Nanobody substitutions against uridine kinase

This site on uridine kinase presents two kinds of chemistry side by side: an exposed strand and loop carrying hydrophobic side chains, and a charged region where arginines lie among acidic residues. A binder has to cover the first while finding partners for the charges it buries in the second. All structures and outcomes here were predicted computationally, and none has been tested by experiment.

Target sequence: MLIIGIAGGTGSGKTTVVQQIINELPEAEVGVISQDSYYRENNNLSFEERGLINFDHPRAIDFELLVSHLSELKKGNTIEQPVYSFVTHNRTEDSIITHPRKVMIVEGILILANPELREMFDVKIFVHADSDERLIRRLKRDIAERGRDMEEVLNRYQTTLKPMHQQFIEPTKAFADIIIPNDKYNTVAIDVVRAVINQRIT

Starting nanobody: QVQLQESGGGLVQPGGSLRLSCIASGRTSSSADVGWFRQVPGKERTFVSGINSPIGISYYVNSVKGRFTISRDRAKNTVYLQMNSLKPEDTAVYYCAAYFRDDRRTYWGQGTQVTVSS

Folding the sequences together gives this model.
């Protein structure tokens, strides 16, 4: 089993890069695990208290469960991925049955922040975009597609997104085997990663 | 400005079916986690069903599993709740909720009444 970790900050284009990599690949041979599924259960908190959780902090993520599930997949065992609800701000009772694949992609903004988890990756990829490019992409999207106020978008970026990225995400780039520059679409890098995956699954 | 509008409520006999719709305007809901909640007068809103993003996994409270189905039509920017085998205890105002991770905010619709009685 080849395990590929794909990290990158908000607005880096990580999600698009992951989608482009898997777009032409067979689902039977390539699996994807999202960090977003592995937020901790919060059964001991009220609905109001759960709404205040800092989801950008590494403590919000159940890395122990994610490591355990990857270990089971490496043994050839099926796992039950948790399903997280952002409308209830809690883990649900449901799960996604996930079978071992020849290639497993683990993607998330903080997947390189946990030492035990990043040591499980055979390939560690960081999708990089400069902070100004990440802000520009957010402004274009939020103004053009979402009708949001420019001051609101800039304030959230300055008070939350940039500080969390600088503290917890950017330092993890040093652990990457491959850094994909993504200030603009990097179809060459995507094609290289897809070719590596194709070689493993054929 | 995000706005959610529910529709499809009404009066139905026990065992009947209804399909609720939640239409989002001002923003695509395909990037949002969307859920249905319901409220009986004098009680707090309770969760019914949700569909997460981006994978689109649906999940349900135990009392509606097998009877209700949540689905998403991305072209119409609409989330549906198909309610089958309705029971009198399903009578409530049904609310649509959408959570956008970029905003860390939940947006609510105004609600649609569902009444199950003979």
């Amino acid at each position: 089993m080849l395990i590929i970790g794909i990290a990158g900050g908000t607005g880096s284009g990580k999600t698009t890069v992951v989608q482009q990599i898997i777009n032409e690949l067979p689902e039977a041979e390539v699996g994807v695990i999202s960090q977003d599924s592995y937020y901790r259960e919060n059964n001991n908190l009220s609905f109001e208290e759960r709404g205040l959780i800092n989801f950008d902090h590494p403590r919000a993520i159940d890395f122990e469960l994610l490591v355990s599930h990857l270990s089971e997949l490496k043994k050839g065992n099926t796992i039950e991925q948790p399903v997280y609800s952002f409308v209830t701000h809690n883990r649900t009772e449901d799960s996604i049955i996930t079978h071992p694949r020849k290639v497993m992609i683990v993607e998330g903004i903080l997947i390189l922040a946990n030492p035990e988890l990043r040591e499980m990756f055979d390939v560690k990829i960081f999708v990089h975009a400069d902070s100004d490019e990440r802000l520009i992409r957010r402004l274009k999207r939020d103004i053009a597609e979402r009708g949001r106020d420019m001051e609101e978008v800039l304030n959230r970026y300055q008070t939350t997104l940039k500080p969390m990225h600088q503290q917890f995400i950017e330092p993890t780039k040093a652990f990457a085997d491959i850094i994909i520059p993504n200030d603009k679409y990097n179809t060459v890098a995507i094609d290289v990663v897809r070719a590596v995956i194709n070689q493993r699954i054929t | 400005q995000v706005q959610l509008q529910e529709s499809g409520g009404g009066l139905v006999q026990p065992g009947g079916s209804l399909r609720l719709s939640c239409i989002a305007s001002g923003r695509t809901s395909s990037s949002a986690d969307v859920g249905w909640f319901r409220q009986v007068p004098g009680k707090e809103r309770t969760f019914v069903s949700g569909i997460n993003s981006p994978i689109g996994i649906s999940y349900y409270v135990n009392s509606v599993k097998g009877r209700f189905t949540i689905s998403r039509d991305r072209a119409k920017n609409t989330v549906y709740l198909q309610m089958n085998s309705l029971k009198p205890e399903d009578t409530a105002v049904y609310y649509c909720a959408a959570y956008f991770r970029d905003d860390r905010r939940t947006y609510w619709g105004q609600g649609t009444q569902v009444t199950v009685s003979s």

Residues are numbered sequentially along each chain, not by an antibody scheme. In the starting model, the binder's CDR2 and framework lay against the target's V83–I96 stretch, while CDR3 reached from target F86 to the arginines between R138 and R156. Each trial was compared with the best design so far, called the reference, which was initially the starting nanobody.

Trial 1 made Y59W in CDR2. The tyrosine had rested against target V83, S85, T92 and D94 and hydrogen-bonded to S85. The variant was a far poorer predicted binder and could not be placed reliably on the target. The larger indole may have fitted badly, and it lacks the tyrosine hydroxyl.

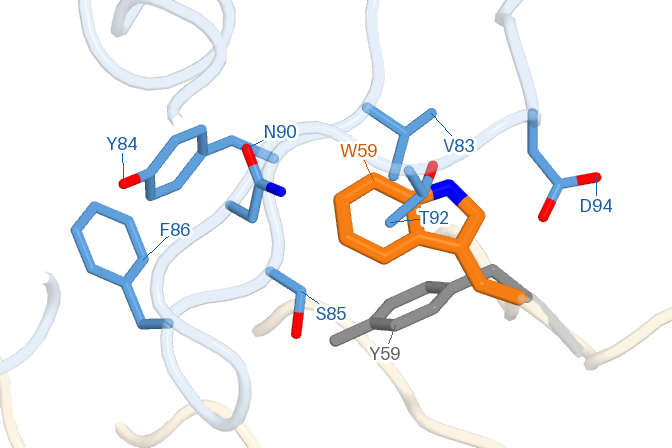
Y59W superposed on the reference pose near target V83, S85, T92 and D94, with the old side chain gray, the new one orange and target residues blue. Each close-up shows one of several predicted models, with close polar atoms joined by dashes; a bond that most other predictions lack is treated as absent in the text.

Trial 2, Y59F, kept the ring that lay on the target and removed only its hydroxyl. The modelled interface deteriorated sharply, leaving no trustworthy pose. This pointed to the hydroxyl, and probably its bond to target S85, as something the ring alone could not replace.

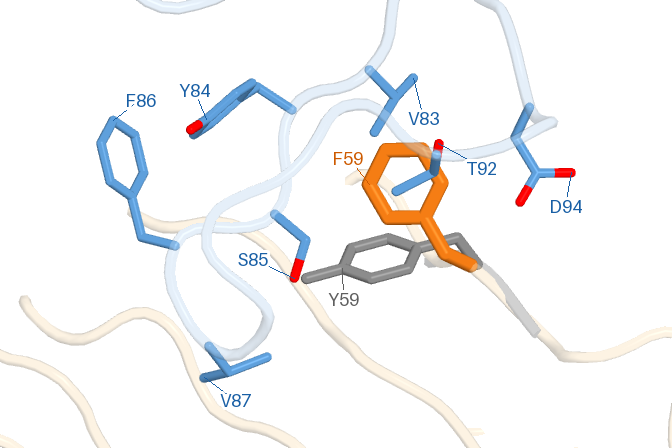
Y59F superposed on the reference pose, with target V83, S85, T92 and D94.

Trial 3 replaced the same tyrosine, S85's hydrogen-bond partner, with leucine (Y59L). This was predicted to weaken binding greatly, and the binder's position became uncertain. Leucine is hydrophobic but supplies neither a flat ring nor a polar tip.

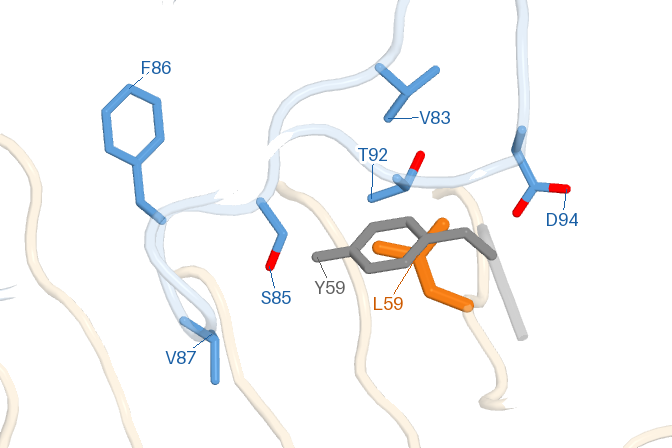
Y59L among target V83, S85, T92 and D94.

Trial 4 made S31N in CDR1, where the serine only grazed target R146. The score was essentially unchanged, and the reference stayed. Asparagine found no lasting partner, suggesting a peripheral position, although binder R104 gained contact with target R156.

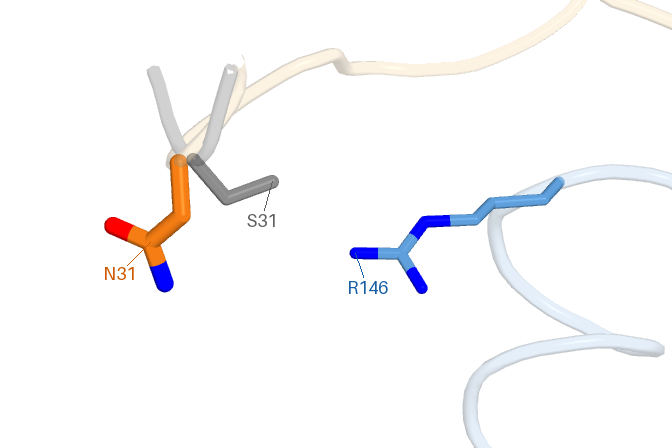
S31N beside target R146.

Trial 5, Y59K, put a flexible cation in place of the ring that lay against target S85 and D94. It was far inferior by the score, with no dependable pose. Lysine might in principle have paired with D94, but the results at this position suggested a need for ring and hydroxyl together.

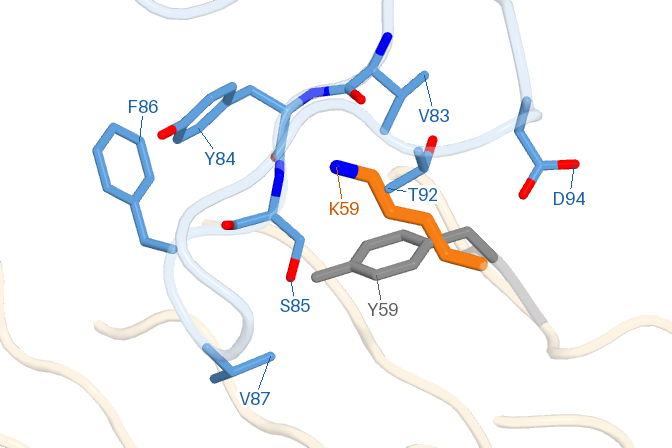
Y59K superposed on the reference pose near target S85, T92 and D94.

Trial 6 made N52D in CDR2, where asparagine lightly brushed target V83 and Y84. Predicted binding weakened severely, and no reliable complex emerged. Aspartate has nearly the same shape, so the likely cause was its charge or the loss of the amide's hydrogen-bond donor.

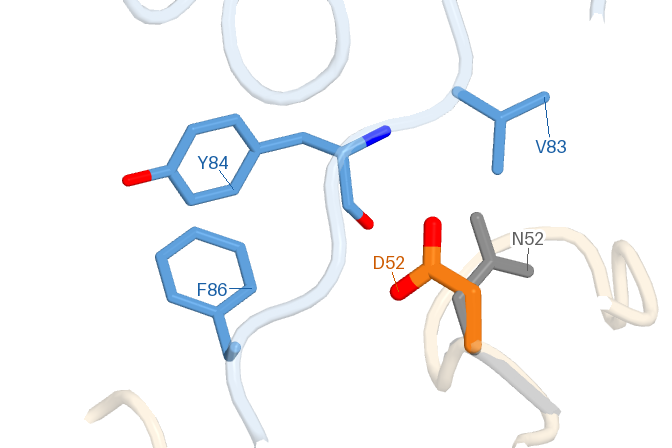
N52D superposed on the reference pose beside target V83, Y84 and F86.

Trial 7, G35W, added a large ring at a CDR1 glycine that had only marginal contact with target V87. The result was a much poorer predicted binder without a settled pose. Glycine may leave room that V87 or neighbouring binder residues need.

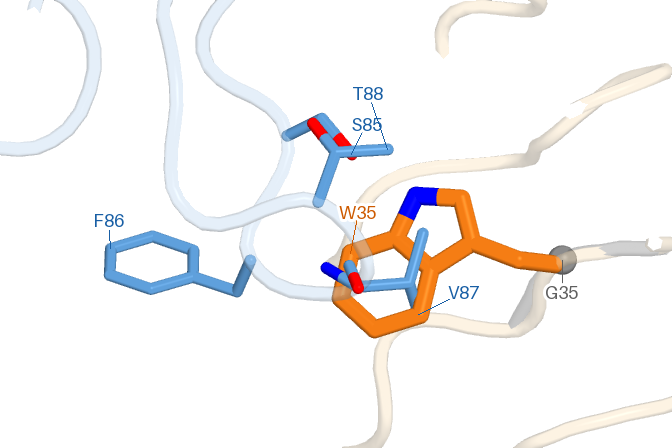
G35W superposed on the reference pose near target F86, V87 and T88.

Trial 8 tried N52F at the asparagine skimming target V83 and Y84. The modelled interface deteriorated badly, and no convincing placement was found. Phenylalanine is bulkier and cannot hydrogen-bond, and either property could have mattered.

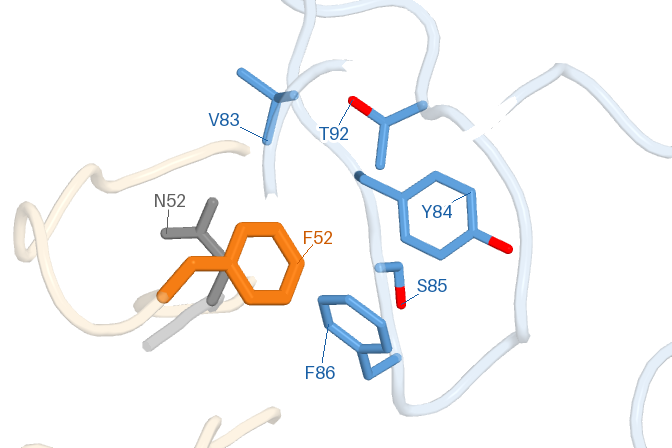
N52F near target V83, Y84 and F86.

Trial 9 made D103E in CDR3, lengthening an acid that formed a salt bridge with target R148. This was predicted to strengthen binding, and the variant became the reference. Glutamate bridged to both R146 and R148 and lay against R148 and R156, so the extra methylene probably carried the charge further into the arginine cluster. Elsewhere, binder N52 gained a hydrogen bond to the target's Y84 backbone, while binder D33 lost its bond to the F86 backbone and binder R104 its salt bridge to D56.

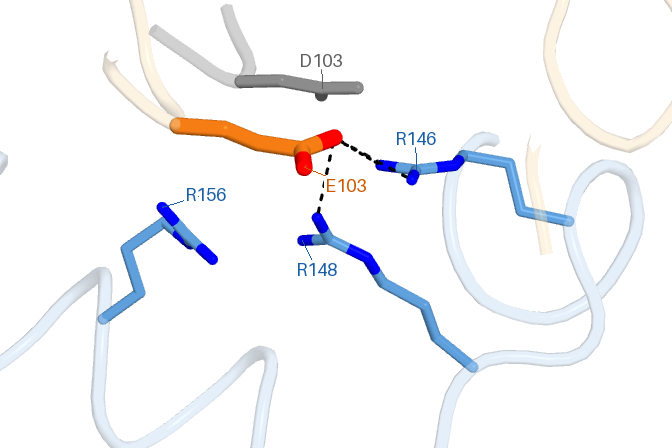
D103E among target R146, R148 and R156.

Trial 10 repeated N52D on the new reference, in which the asparagine bonded to the backbone of target Y84 and touched F86. Again the variant was a far poorer predicted binder with no credible pose. If the amide donates to a backbone carbonyl, a carboxylate could not take its place and would be repelled.

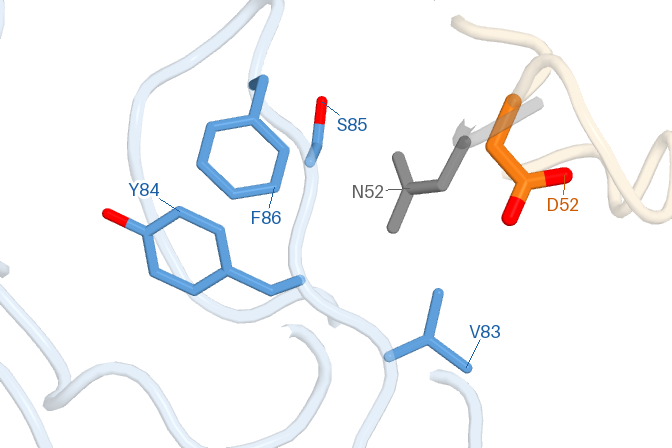
N52D beside target V83, Y84 and F86.

Trial 11 made Y99N in CDR3. In the reference, this tyrosine lay against target F55, F86 and H89 and hydrogen-bonded to the G51 backbone. The modelled interface deteriorated. The binder shifted, and asparagine touched F86 and V87 and bonded to the F86 backbone. That bond apparently did not compensate for removing a ring from an aromatic patch.

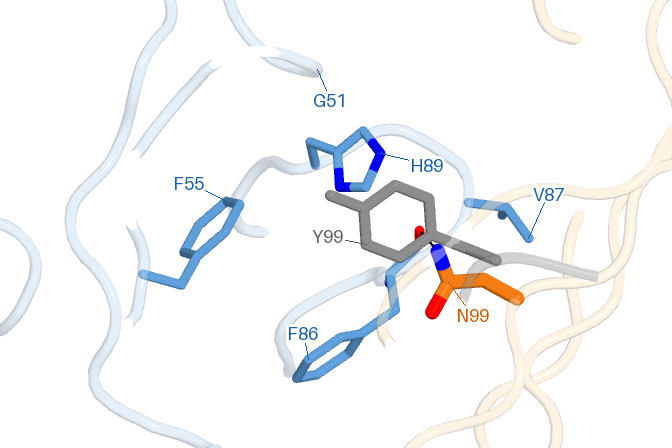
Y99N with target G51, F55, F86, V87 and H89.

Trial 12, Y107K, changed a CDR3 tyrosine with no persistent target contact. It proved far inferior by the score. Lysine formed a salt bridge with target E145, but the pose moved, binder R27 lost contact with target R146, and binder E103 came near the like-charged target D142. The tyrosine may have supported the loop's shape, though the contacts did not establish this.

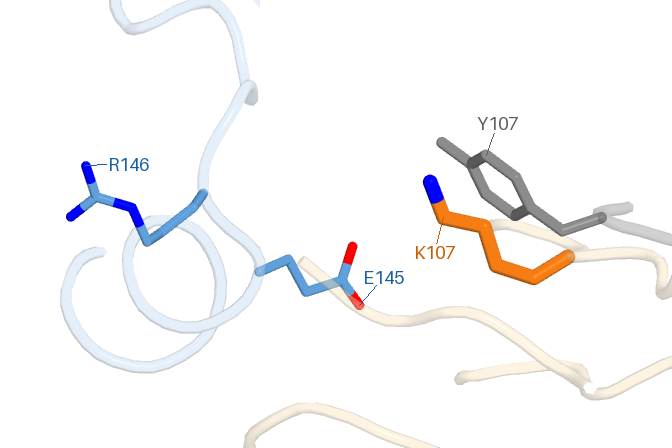
Y107K near target E145 and R146.

Trial 13 made P54S in CDR2, replacing a proline that rested on target T15. Predicted binding stayed about level, and the reference was retained. Serine touched and hydrogen-bonded to target D36, perhaps only offsetting the lost proline contact.

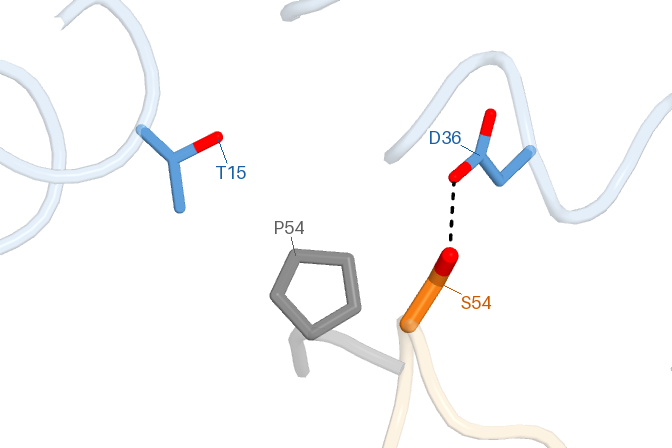
P54S with target T15 and D36.

Trial 14, P54K, gave the same position beside target T15 a long, charged side chain. The variant was a better predicted binder and became the reference, now carrying D103E/P54K. Lysine hydrogen-bonded to target S34 and formed salt bridges with D36 and E107, and binder R104 regained its bridge to D56, although binder Y59 lost contact with V83. Since serine had made little difference, reach and positive charge probably mattered more than removing the proline.

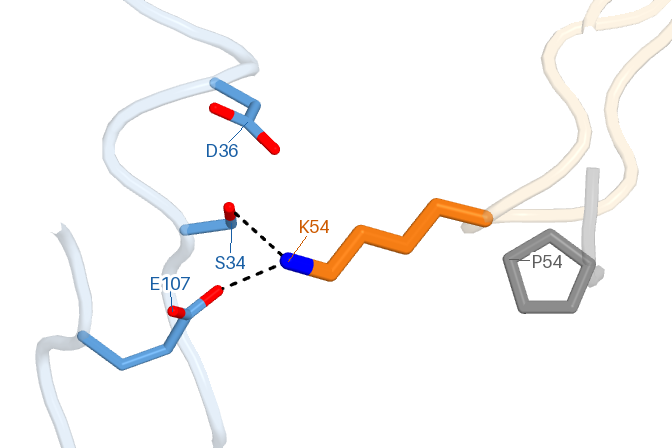
P54K near target S34, D36 and E107, with the earlier binder superposed on the new pose.

Trial 15 made N52A, removing the amide that bonded to the target's Y84 backbone. This was predicted to weaken binding. Alanine only skimmed V83 and Y84, and binder E103 no longer lay against target R148. The milder penalty than with aspartate or phenylalanine suggested that losing the bond was costly, and adding charge or bulk costlier still.

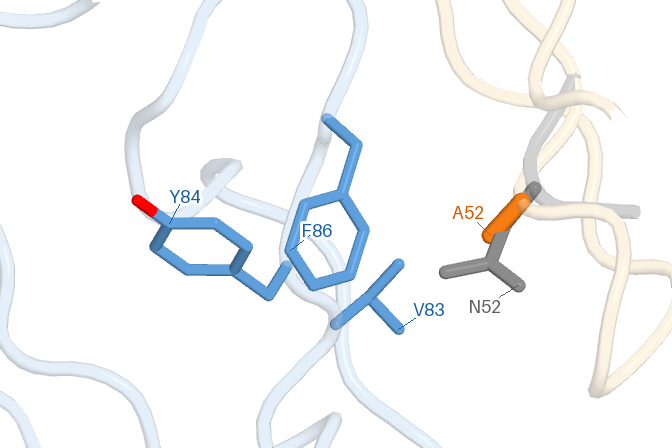
N52A beside target V83, Y84 and F86.

Trial 16 made A32R at a CDR1 alanine that had no regular contact with the target. The modelled interface improved, and the substitution joined the reference. Arginine had no stable target partner either, but binder V2 and F100 now lay against target R146, and the backbone of binder D102 bonded to R141. An indirect effect on the loops was plausible, though the contacts did not reveal how it arose.

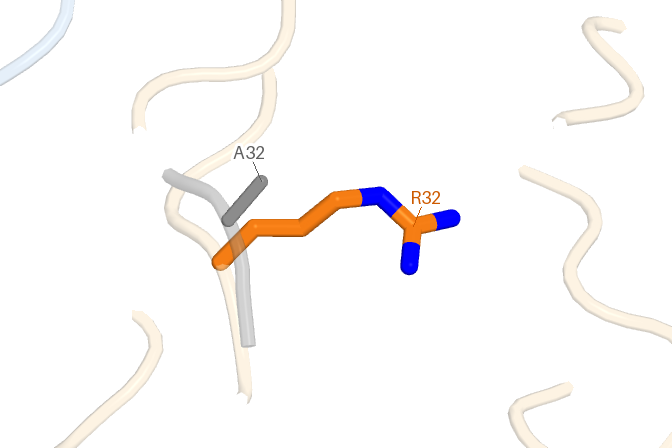
A32R, with no target residue close enough to be drawn.

Trial 17, Y99W, enlarged the ring lying against target F86 and H89. The variant was a much poorer predicted binder. Tryptophan kept those partners, but contacts were lost between binder R101 and target F86, binder F47 and target V87, and binder V2 and target R146. Its bulk may have displaced neighbours; together with the asparagine result, this suggested that tyrosine was about the size the site accepts.

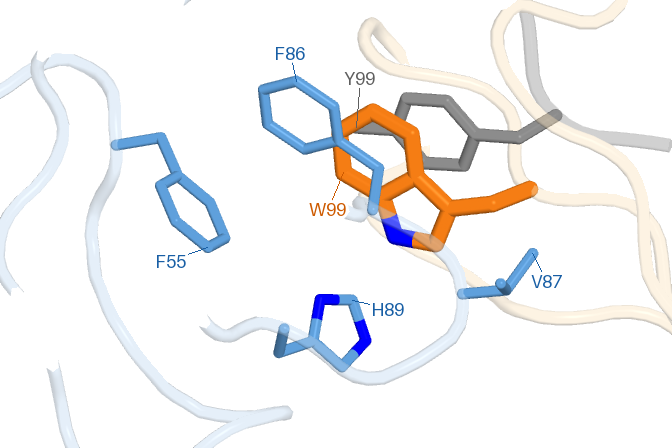
Y99W with target F55, F86, V87 and H89.

Trial 18 made S29E at a CDR1 serine without a consistent target partner. Predicted binding hardly changed, and the reference stood. Glutamate did not engage the nearby target arginines, and binder D102 lost its backbone bond to R141. Complementary charge apparently offered little without an actual contact.

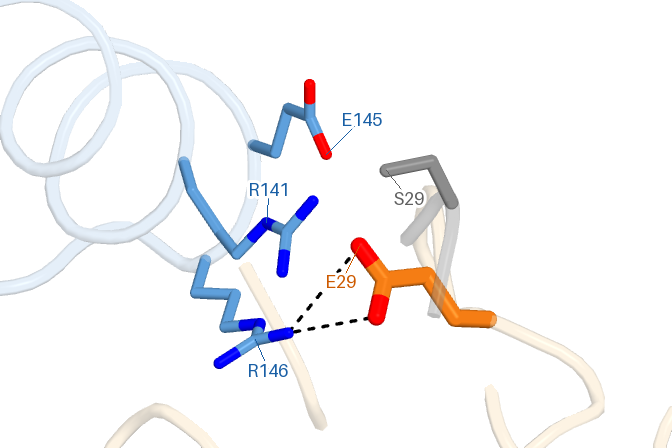
S29E near target R141, E145 and R146, with the earlier binder superposed on the new pose.

The best design overall was A32R/P54K/D103E, a far better predicted binder than the start, with a confidently modelled interface.

Final nanobody: QVQLQESGGGLVQPGGSLRLSCIASGRTSSSRDVGWFRQVPGKERTFVSGINSKIGISYYVNSVKGRFTISRDRAKNTVYLQMNSLKPEDTAVYYCAAYFRDERRTYWGQGTQVTVSS

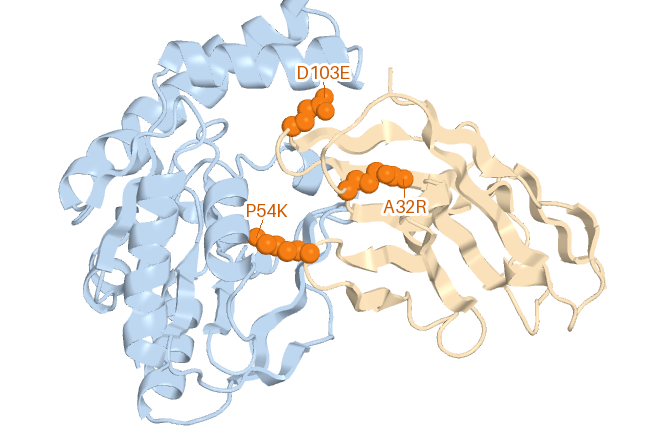
The final complex, with the target pale blue, the binder pale orange and the substituted side chains as orange spheres.

Along the target's V83–H89 stretch, the predictions favored closely fitted side chains on the binder: tyrosine at 59 for S85, asparagine at 52 for the Y84 backbone, and tyrosine at 99 against F86 and H89. Binder I55, I57, F37 and F47 supplied further hydrophobic cover, though they were never varied.

In the charged region, the predictions favored side chains long enough to reach their partners: glutamate at 103 for target R146 and R148, and lysine at 54 for target S34 and E107. The binder's untested R101, D102, R104 and R105 also paired with opposite charges, and arginine at 32 appeared to help indirectly. The changes to avoid were tryptophan at 35, 59 or 99, a small amide at 99, loss of the hydroxyl at 59 or the amide at 52, and lysine at 107, where a new salt bridge came with a shifted pose and much weaker predicted binding.